# Mutations in a nanobody designed against a bacterial response regulator

The target was a bacterial DNA-binding response regulator.

Target sequence: MRKQIRLLIVDDSPGYSELLKDSSDIWNEYYEVLVTHVATASEAVHQIAAGGAHVVMVDAHLSCINTLEFVKEVSCSSLPIVVMSEGCSTELDVTVREWGAADYIAKTADPDEVENTLMRLAELSTDTLHVH

Starting nanobody, numbered sequentially along the chain: QVQLQESGGGLVQAGGSLRLSCAASGRTSSIWLSGWFRQAPGKEREFVAAVFWRSGRTYNADSVKGRFTISRDNAKNTVSLQMNSLKPEDTAVYYCAALAAGPRYGDFYVYWGQGTQVTVSS

Folding the sequences together gives this model.
């Protein structure tokens, strides 16, 4: 039986999330990955507060909020947050980890790299979301 | 375990105000995010507002921006929702929710209250 991973993508535009949703059909050999896309931090907090995410991926350049503040707020929990950027940047990678992000991914990366990150984070998470 | 209890609901005329409270008890030190949701009959549960406990930063649904204010009181383990300029479409059962960190990275728990009825008459 496959472990279910609820992936929340926070990105101003839907394009990258659609790519990941298409790729997740291939990933489902080992994991059931459920992709939800939201365009704003407020919508993201909504989904997180409802217990709808195991991993959050946030674009480094959200237009409506300071991504640093968002990462710090979420990273104070045990909820993994991954920062995404348009291109590869070693400096950004180091910076977001200092903010508390669990990982960093360039959007130019192969979708298999996203799957590897999700599998690694899922192995750190021992189970599905606990609702009481 | 965390238990949540809402209070402050009731009947109010349009344009009026109410203040909801959510008291948390039990192992409350692991709570990092609390919020309010609402559900009207025949509708899906709708996000209203949330607050991060550490910073006090808040997020509101667009439908209630400028009218509702969420706040928290660390000393009392209480989250409140001040609702002003109430409209008939705000009529719903209001639920408090809290997210608590689990013992391992990636584990967390969501707790829900029993709900409190808010009815706004026209």
């Amino acid at each position: 039986m496959r472990k279910q991973i609820r992936l929340l993508i926070v990105d101003d535009s839907p394009g990258y999330s659609e790519l990941l949703k298409d790729s997740s059909d291939i990933w489902n050999e080992y994991y059931e990955v459920l992709v939800t896309h939201v365009a704003t931090a407020s919508e993201a907090v909504h989904q997180i507060a409802a217990g709808g995410a195991h991993v959050v991926m946030v674009d480094a350049h959200l237009s409506c909020i300071n991504t640093l503040e968002f990462v710090k707020e979420v990273s104070c929990s045990s909820l993994p947050i991954v920062v995404m950027s348009e291109g590869c940047s070693t400096e950004l990678d180091v910076t977001v980890r200092e903010w508390g992000a669990a990982d960093y991914i360039a959007k130019t990366a192969d979708p298999d790299e996203v799957e590897n990150t999700l599998m690694r984070l899922a192995e750190l998470s021992t189970d599905t979301l606990h609702v009481h | 375990q965390v238990q949540l209890q809402e209070s402050g609901g009731g009947l109010v005329q349009a344009g009026g105000s109410l203040r909801l409270s959510c008291a948390a008890s039990g192992r409350t030190s692991s709570i990092w995010l609390s919020g309010w949701f609402r559900q009207a009959p025949g509708k899906e549960r709708e996000f209203v507002a949330a607050v991060f406990w550490r910073s006090g930063r808040t997020y509101n649904a667009d439908s209630v921006k400028g009218r509702f204010t969420i706040s928290r009181d660390n000393a009392k383990n209480t989250v409140s929702l001040q609702m002003n300029s109430l409209k008939p479409e705000d009529t719903a059962v209001y639920y408090c929710a809290a997210l608590a960190a689990g013992p391992r990275y990636g584990d967390f728990y969501v707790y829900w209250g029993q709900g409190t009825q808010v009815t706004v008459s026209s």

All structures and binding outcomes described here were predicted by computation, and none was measured.

## CDR1 and CDR3

The first variant, W32F/Y109G, changed Trp32 in CDR1, which lay against target Ile48 and Ser77, and Tyr109 in CDR3, which rested on target His130. It scored below its parent, the best design so far and here the starting nanobody. Phe32 kept Ser77 but lost Ile48, Gly109 only grazed His130, and binder Trp112 lost its backbone hydrogen bond to target His132. Both mutations removed aromatic surface, so either could have loosened the packing.

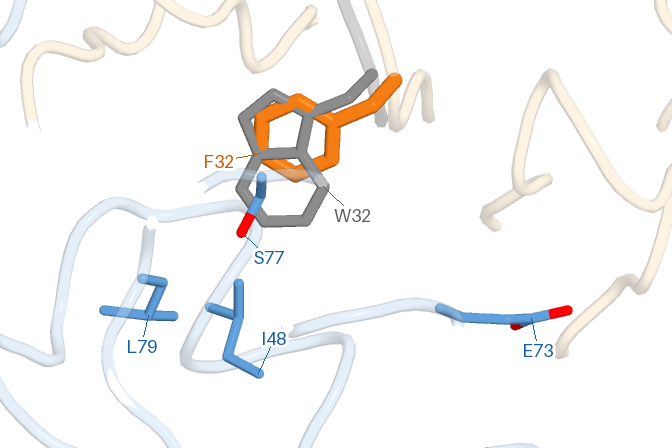
W32F, with the old side chain in gray, the new one in orange, and target Ile48, Glu73, Ser77 and Leu79 in blue. Dashes in these pictures mark polar contacts in a single prediction; only those that persist from model to model count as bonds in the text.

Y105P/G106L altered neighbouring CDR3 residues. Tyr105 had contacted target Ser78, Pro80 and Leu124, while the Gly106 backbone hydrogen-bonded to target Ser78 and Ser125. The predicted effect was neutral. Pro105 made little contact and the glycine's hydrogen bonds disappeared, but Leu106 settled against target Pro80, Leu124 and Ser125. The leucine may have offset the losses by covering much of the tyrosine's former site. The parent was retained.

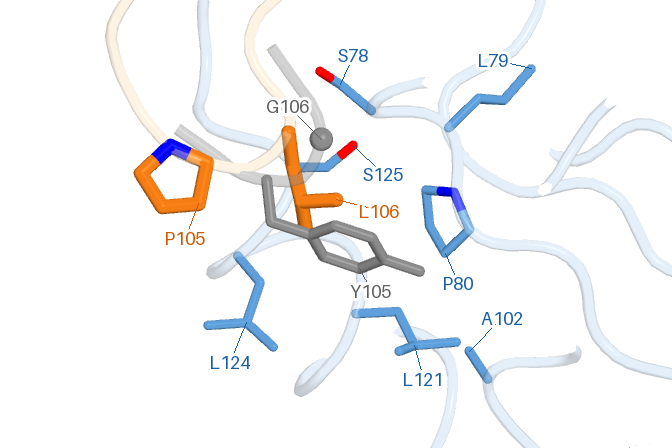
Y105P and G106L near target Ser78, Pro80, Leu124 and Ser125.

## CDR2 and the target's C-terminal tail

In R54S/F108S, serines replaced CDR2 Arg54, which touched target Cys76, and CDR3 Phe108, which lay on target Leu79 and Leu129 and bonded to His130 backbone to backbone. This variant scored about level with the parent and was not kept. Ser54 had no stable partner, and Ser108 merely brushed target Thr128. Neither large side chain therefore seemed essential.

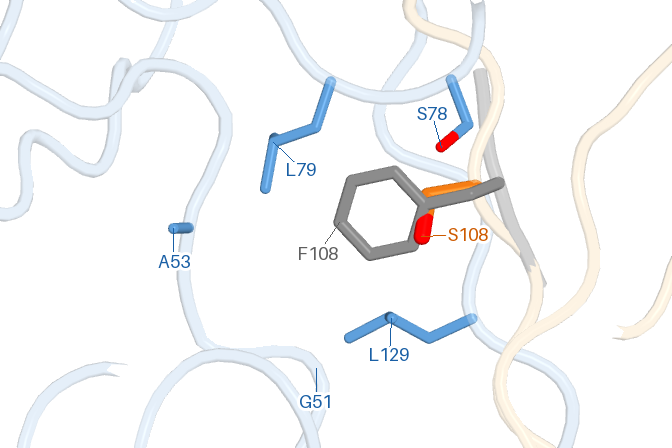
F108S beside target Ser78, Leu79 and Leu129.

R54T/D107S again removed the arginine from target Cys76 and also changed CDR3 Asp107, which only skimmed target Ser78 and His130. The predicted effect was again neutral, leaving the parent in place. Thr54 found no steady partner and Ser107 stayed peripheral. Binder Tyr59 gained a hydrogen bond to target Glu73, while Val110 and Trp112 lost backbone bonds to target His130 and His132. Those bonds to the tail may have contributed little, as is plausible for a chain end.

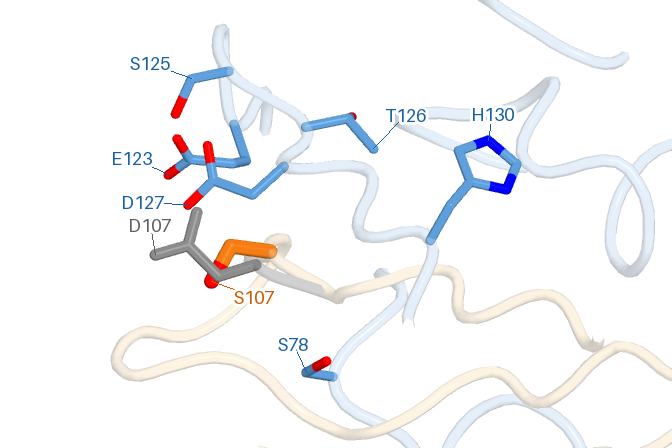
D107S with target Ser78, Ser125, Asp127 and His130.

## The helix around target Val45 and the adjoining CDR3 contacts

A50L/F108V enlarged the binder's Ala50, a CDR2 residue in marginal contact with target Val45, and removed the Phe108 ring from target Leu79 and Leu129. The variant scored far below the parent. No reliable pose was obtained, so its contacts could not be assessed. Because serine had been tolerated at 108, crowding by Leu50 was the likelier cause, although a penalty specific to valine could not be excluded.

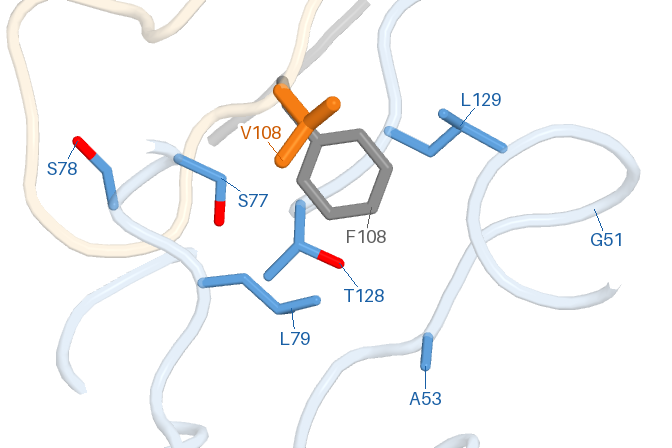
F108V among target Gly51, Ser78, Leu79 and Leu129.

F52Y/L99Y introduced tyrosines at CDR2 Phe52, which sat against target Val45 and Glu73, and CDR3 Leu99, which sat against target Ile48 and Ala49. The predicted effect was strongly negative. The complex could not be modelled with confidence. Both mutations added bulk and a hydroxyl beside a largely nonpolar helix face, where there may have been neither spare room nor a suitable hydrogen-bonding partner.

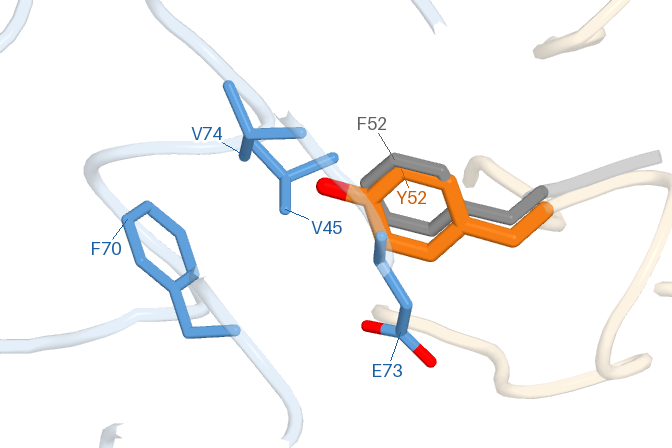
F52Y near target Val45, Phe70, Glu73 and Val74.

## CDR3 around target Pro80

Y105R/Y109Q exchanged two CDR3 tyrosines, the first in contact with target Ser78, Pro80 and Leu124 and the second with target His130. It scored below the parent. Arg105 made only glancing contacts and Gln109 no lasting ones, while binder Leu33 lost target Val45 and binder Tyr111 lost target His132. Unlike in Y105P/G106L, no new nonpolar side chain made up for the missing rings, which may explain the difference. Both variants lacking Tyr109 had now fallen short, though each carried another mutation.

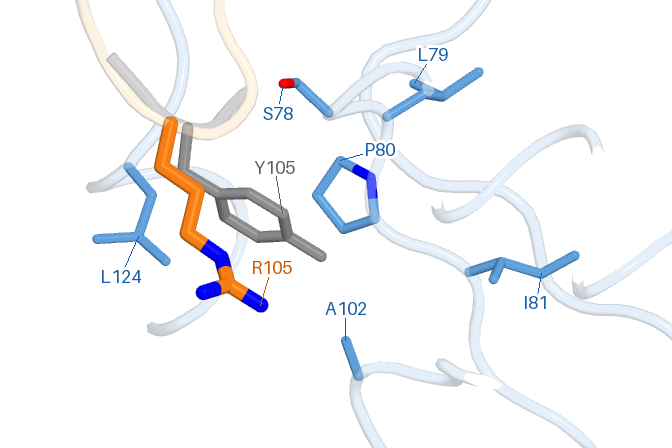
Y105R with target Ser78, Leu79, Pro80 and Leu124.

G106L/F108N changed Gly106, with its backbone bonds to target Ser78 and Ser125, together with Phe108, which contacted target Leu79, Leu129 and His130. The predicted effect was positive, and this variant became the parent. Leu106 nestled against target His54, Pro80, Ala122 and Ser125, whereas Asn108 lightly touched target Ser77 to Leu79. Binder Tyr105 gained target Leu121, and Val110 gained target Ala50 and Gly51, although Tyr109 left His130. CDR3 thus appeared to lean more on the folded body of the target and less on its tail. G106L had given no gain alongside Y105P, so the benefit could not be assigned to leucine alone.

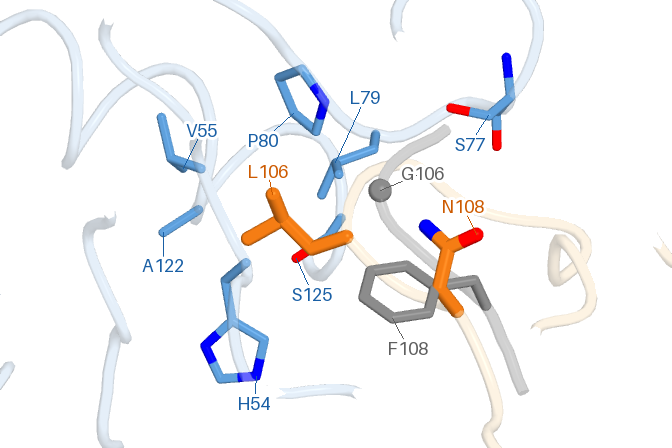
G106L and F108N with target His54, Ser77, Leu79, Pro80, Ala122 and Ser125.

## The surface between target Val45 and Ser78

F52N/V110L replaced Phe52, which covered target Val45 and Glu73, and Val110, which now met target Ala50 and Gly51. This pair scored far below the new parent. Asn52 hydrogen-bonded to both the side chain and backbone of Glu73 but no longer reached Val45, and Leu110 kept only Ala50. Binder Arg54 gained bonds to the target backbone, while Tyr59 lost target Ala41 and Ser42. The added hydrogen bonds apparently could not repay the lost packing. Together with F52Y/L99Y, this suggested a preference for phenylalanine at 52, although neither variant isolated that position.

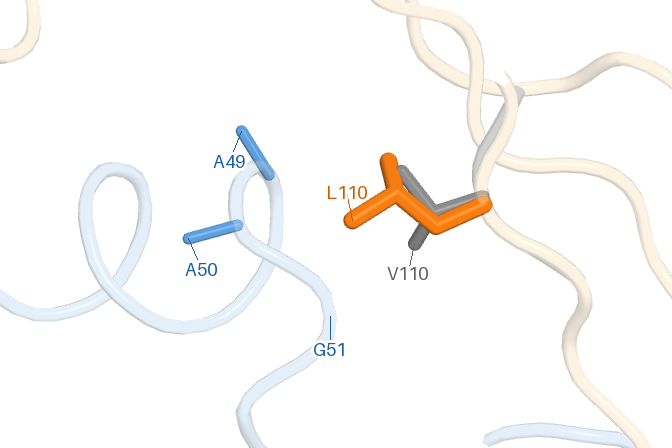
V110L next to target Ala49, Ala50 and Gly51.

In W32H/G102S, the residues mutated were Trp32, which spanned target Ile48, Ser77 and Leu79 in this parent, and CDR3 Gly102, which grazed target Ser78. Here the predicted effect was negative. His32 contacted target Cys76 and Ser77 and hydrogen-bonded to the Cys76 backbone, but gave up both aliphatic partners. Ser102 had no stable contact, and binder Leu99 also lost Ile48. As with phenylalanine earlier, the smaller ring at 32 may have been unable to span this patch.

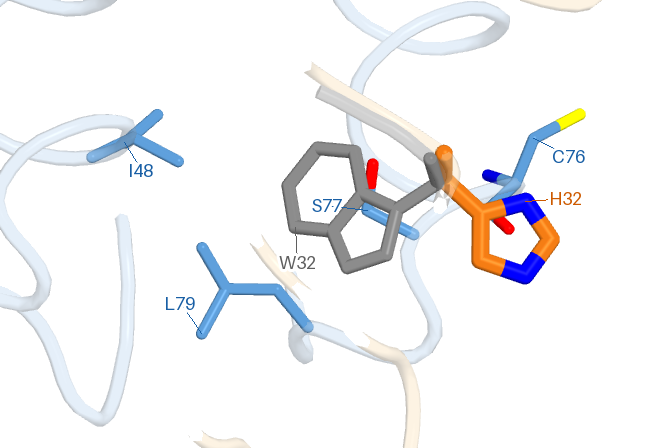
W32H with target Ile48, Cys76, Ser77 and Leu79.

## CDR3 at target Ala49 and Ala122

Y105P/V110T changed Tyr105, then lying on target Pro80, Leu121 and Leu124, and Val110, on target Ala50 and Gly51. The variant scored above the parent and replaced it. Thr110 hydrogen-bonded to the backbone of target Ala49 and Gly51, and Pro105 fitted against target Pro80 and Ala122. Binder Gly102 and Pro103 gained backbone bonds to target Thr126, Trp32 bonded to target Ser78, and Leu106 moved off Pro80 and Ser125.

Threonine keeps roughly the shape of valine while adding a hydroxyl, which suits exposed backbone at the end of a helix. Proline may have helped set the loop's conformation, but it had brought no gain in Y105P/G106L, and the two contributions were not separated.

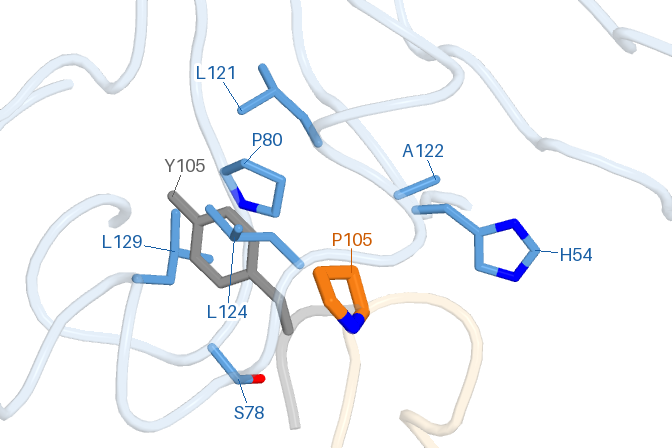
Y105P near target His54, Pro80, Leu121, Ala122 and Leu124.

S55N/L106E altered CDR2 Ser55, hydrogen-bonded to target Glu73, and Leu106, which now contacted target His54, Ala122 and Glu123 and shared a backbone bond with Ala122. Its predicted effect was negative. Asn55 hardly reached Glu73, and Glu106 rested on target Ser125 instead of the leucine's partners. The binder's new bonds to target Thr126 were lost, as was that between Trp32 and target Ser78. A carboxylate was probably ill suited to a partly nonpolar site beside Glu123, though losing the Ser55 bond may also have mattered.

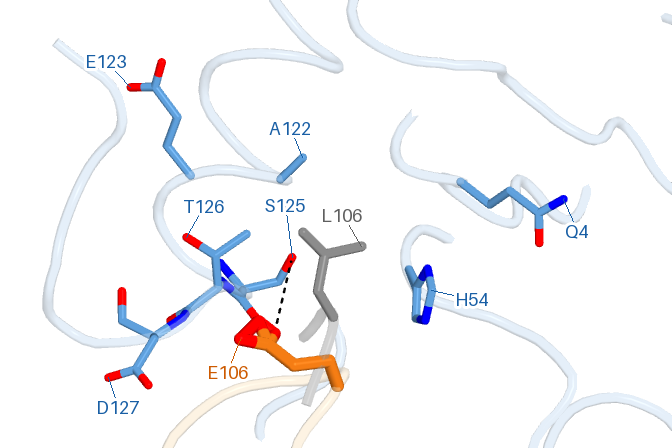
L106E with target His54, Ala122, Glu123 and Ser125.

## The Val45 helix face and the CDR3 loop

L33V/A50Y shortened CDR1 Leu33, which lay across target Val45, Ile48 and Ala49, and enlarged the binder's Ala50, at the edge of target Val45. It scored far below the parent. There was no dependable pose to interpret. Valine may have left a gap against the helix, or tyrosine may have obstructed it, as suspected for leucine at 50.

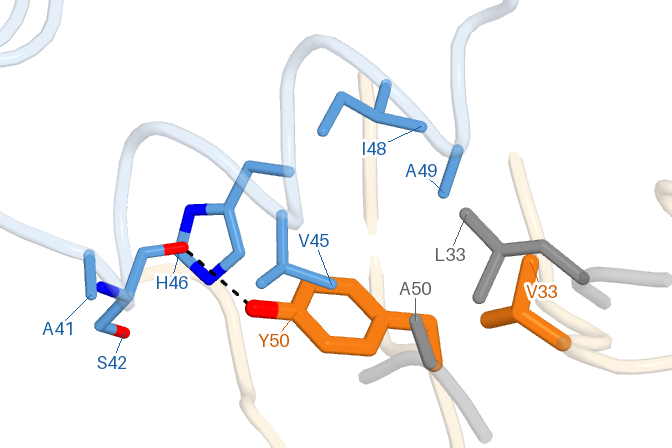
L33V and A50Y facing target Val45, His46, Ile48 and Ala49.

L33Y/P105F placed aromatic rings at Leu33, on the same three target residues, and at Pro105, on target Pro80 and Ala122. A large negative effect was predicted. Again, no pose could be assigned confidently. Position 105 had accommodated tyrosine in earlier parents, making crowding at 33 the more plausible explanation, although the remodelled CDR3 might have come to depend on proline.

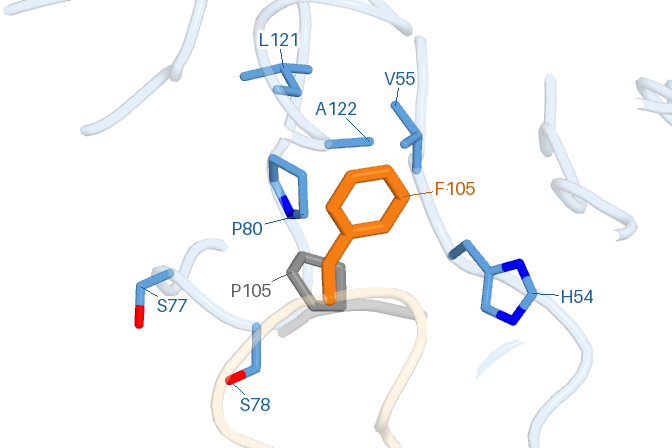
P105F beside target His54, Pro80, Leu121 and Ala122.

L106S/T110Q replaced Leu106, seated against target His54, Ala122 and Glu123, and Thr110, bonded to the backbone of target Ala49 and Gly51. This variant scored below the parent. The pose shifted, with Ser106 touching target Pro80 and forming a backbone bond to Ser78. Gln110 bonded to the backbone of target Ala49, Ala50, His130 and His132, and binder Tyr109 and Tyr111 lay against those histidines, while the bonds to target Thr126 vanished. This resembled the starting arrangement, suggesting that Leu106, Thr110 or both had held CDR3 in its newer position.

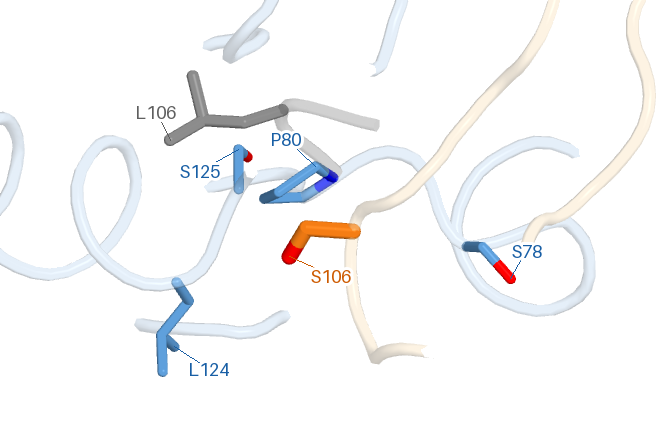
L106S with target Ser78, Pro80, Leu124 and Ser125, the old binder overlaid on the new pose.

## The resulting design and the target's preferences

The best design carried Y105P/G106L/F108N/V110T, all in CDR3. It scored far above the starting nanobody, and its interface was predicted with moderate confidence.

Final sequence: QVQLQESGGGLVQAGGSLRLSCAASGRTSSIWLSGWFRQAPGKEREFVAAVFWRSGRTYNADSVKGRFTISRDNAKNTVSLQMNSLKPEDTAVYYCAALAAGPRPLDNYTYWGQGTQVTVSS

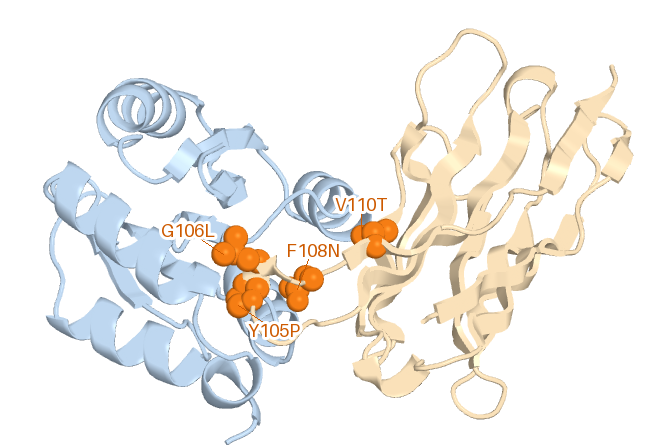
The whole final complex, with the target in pale blue, the binder in pale orange and the side chains that differ from the start as orange spheres.

The predictions favored close, mostly nonpolar packing on the target helix bearing Val45, Ile48 and Ala49. On the binder, this meant a large indole at 32, leucines at 33 and 99, phenylalanine at 52 and a small residue at 50. Framework Phe37 and Phe47, along with CDR2 Tyr59, also covered this helix but were not varied. Ser55 supplied a hydrogen bond to target Glu73, whereas Arg54 appeared replaceable.

In CDR3, the favored combination was Pro105 against target Pro80, a nonpolar Leu106 beside target His54 and Ala122, a polar Asn108 bonded to target Ser78, and Thr110 offering a hydroxyl to the backbone of target Ala49 and Gly51. Contacts with target His130 and His132 seemed dispensable, although both variants that replaced Tyr109 scored lower.

Because mutations were always paired, preferences at single positions remain inferences. With that limit, the predictions argued against added bulk at binder positions 33, 50, 52 and 99, smaller rings at 32, polar or acidic residues at 106, longer side chains at 110, and trading nonpolar contact on the helix for extra hydrogen bonds.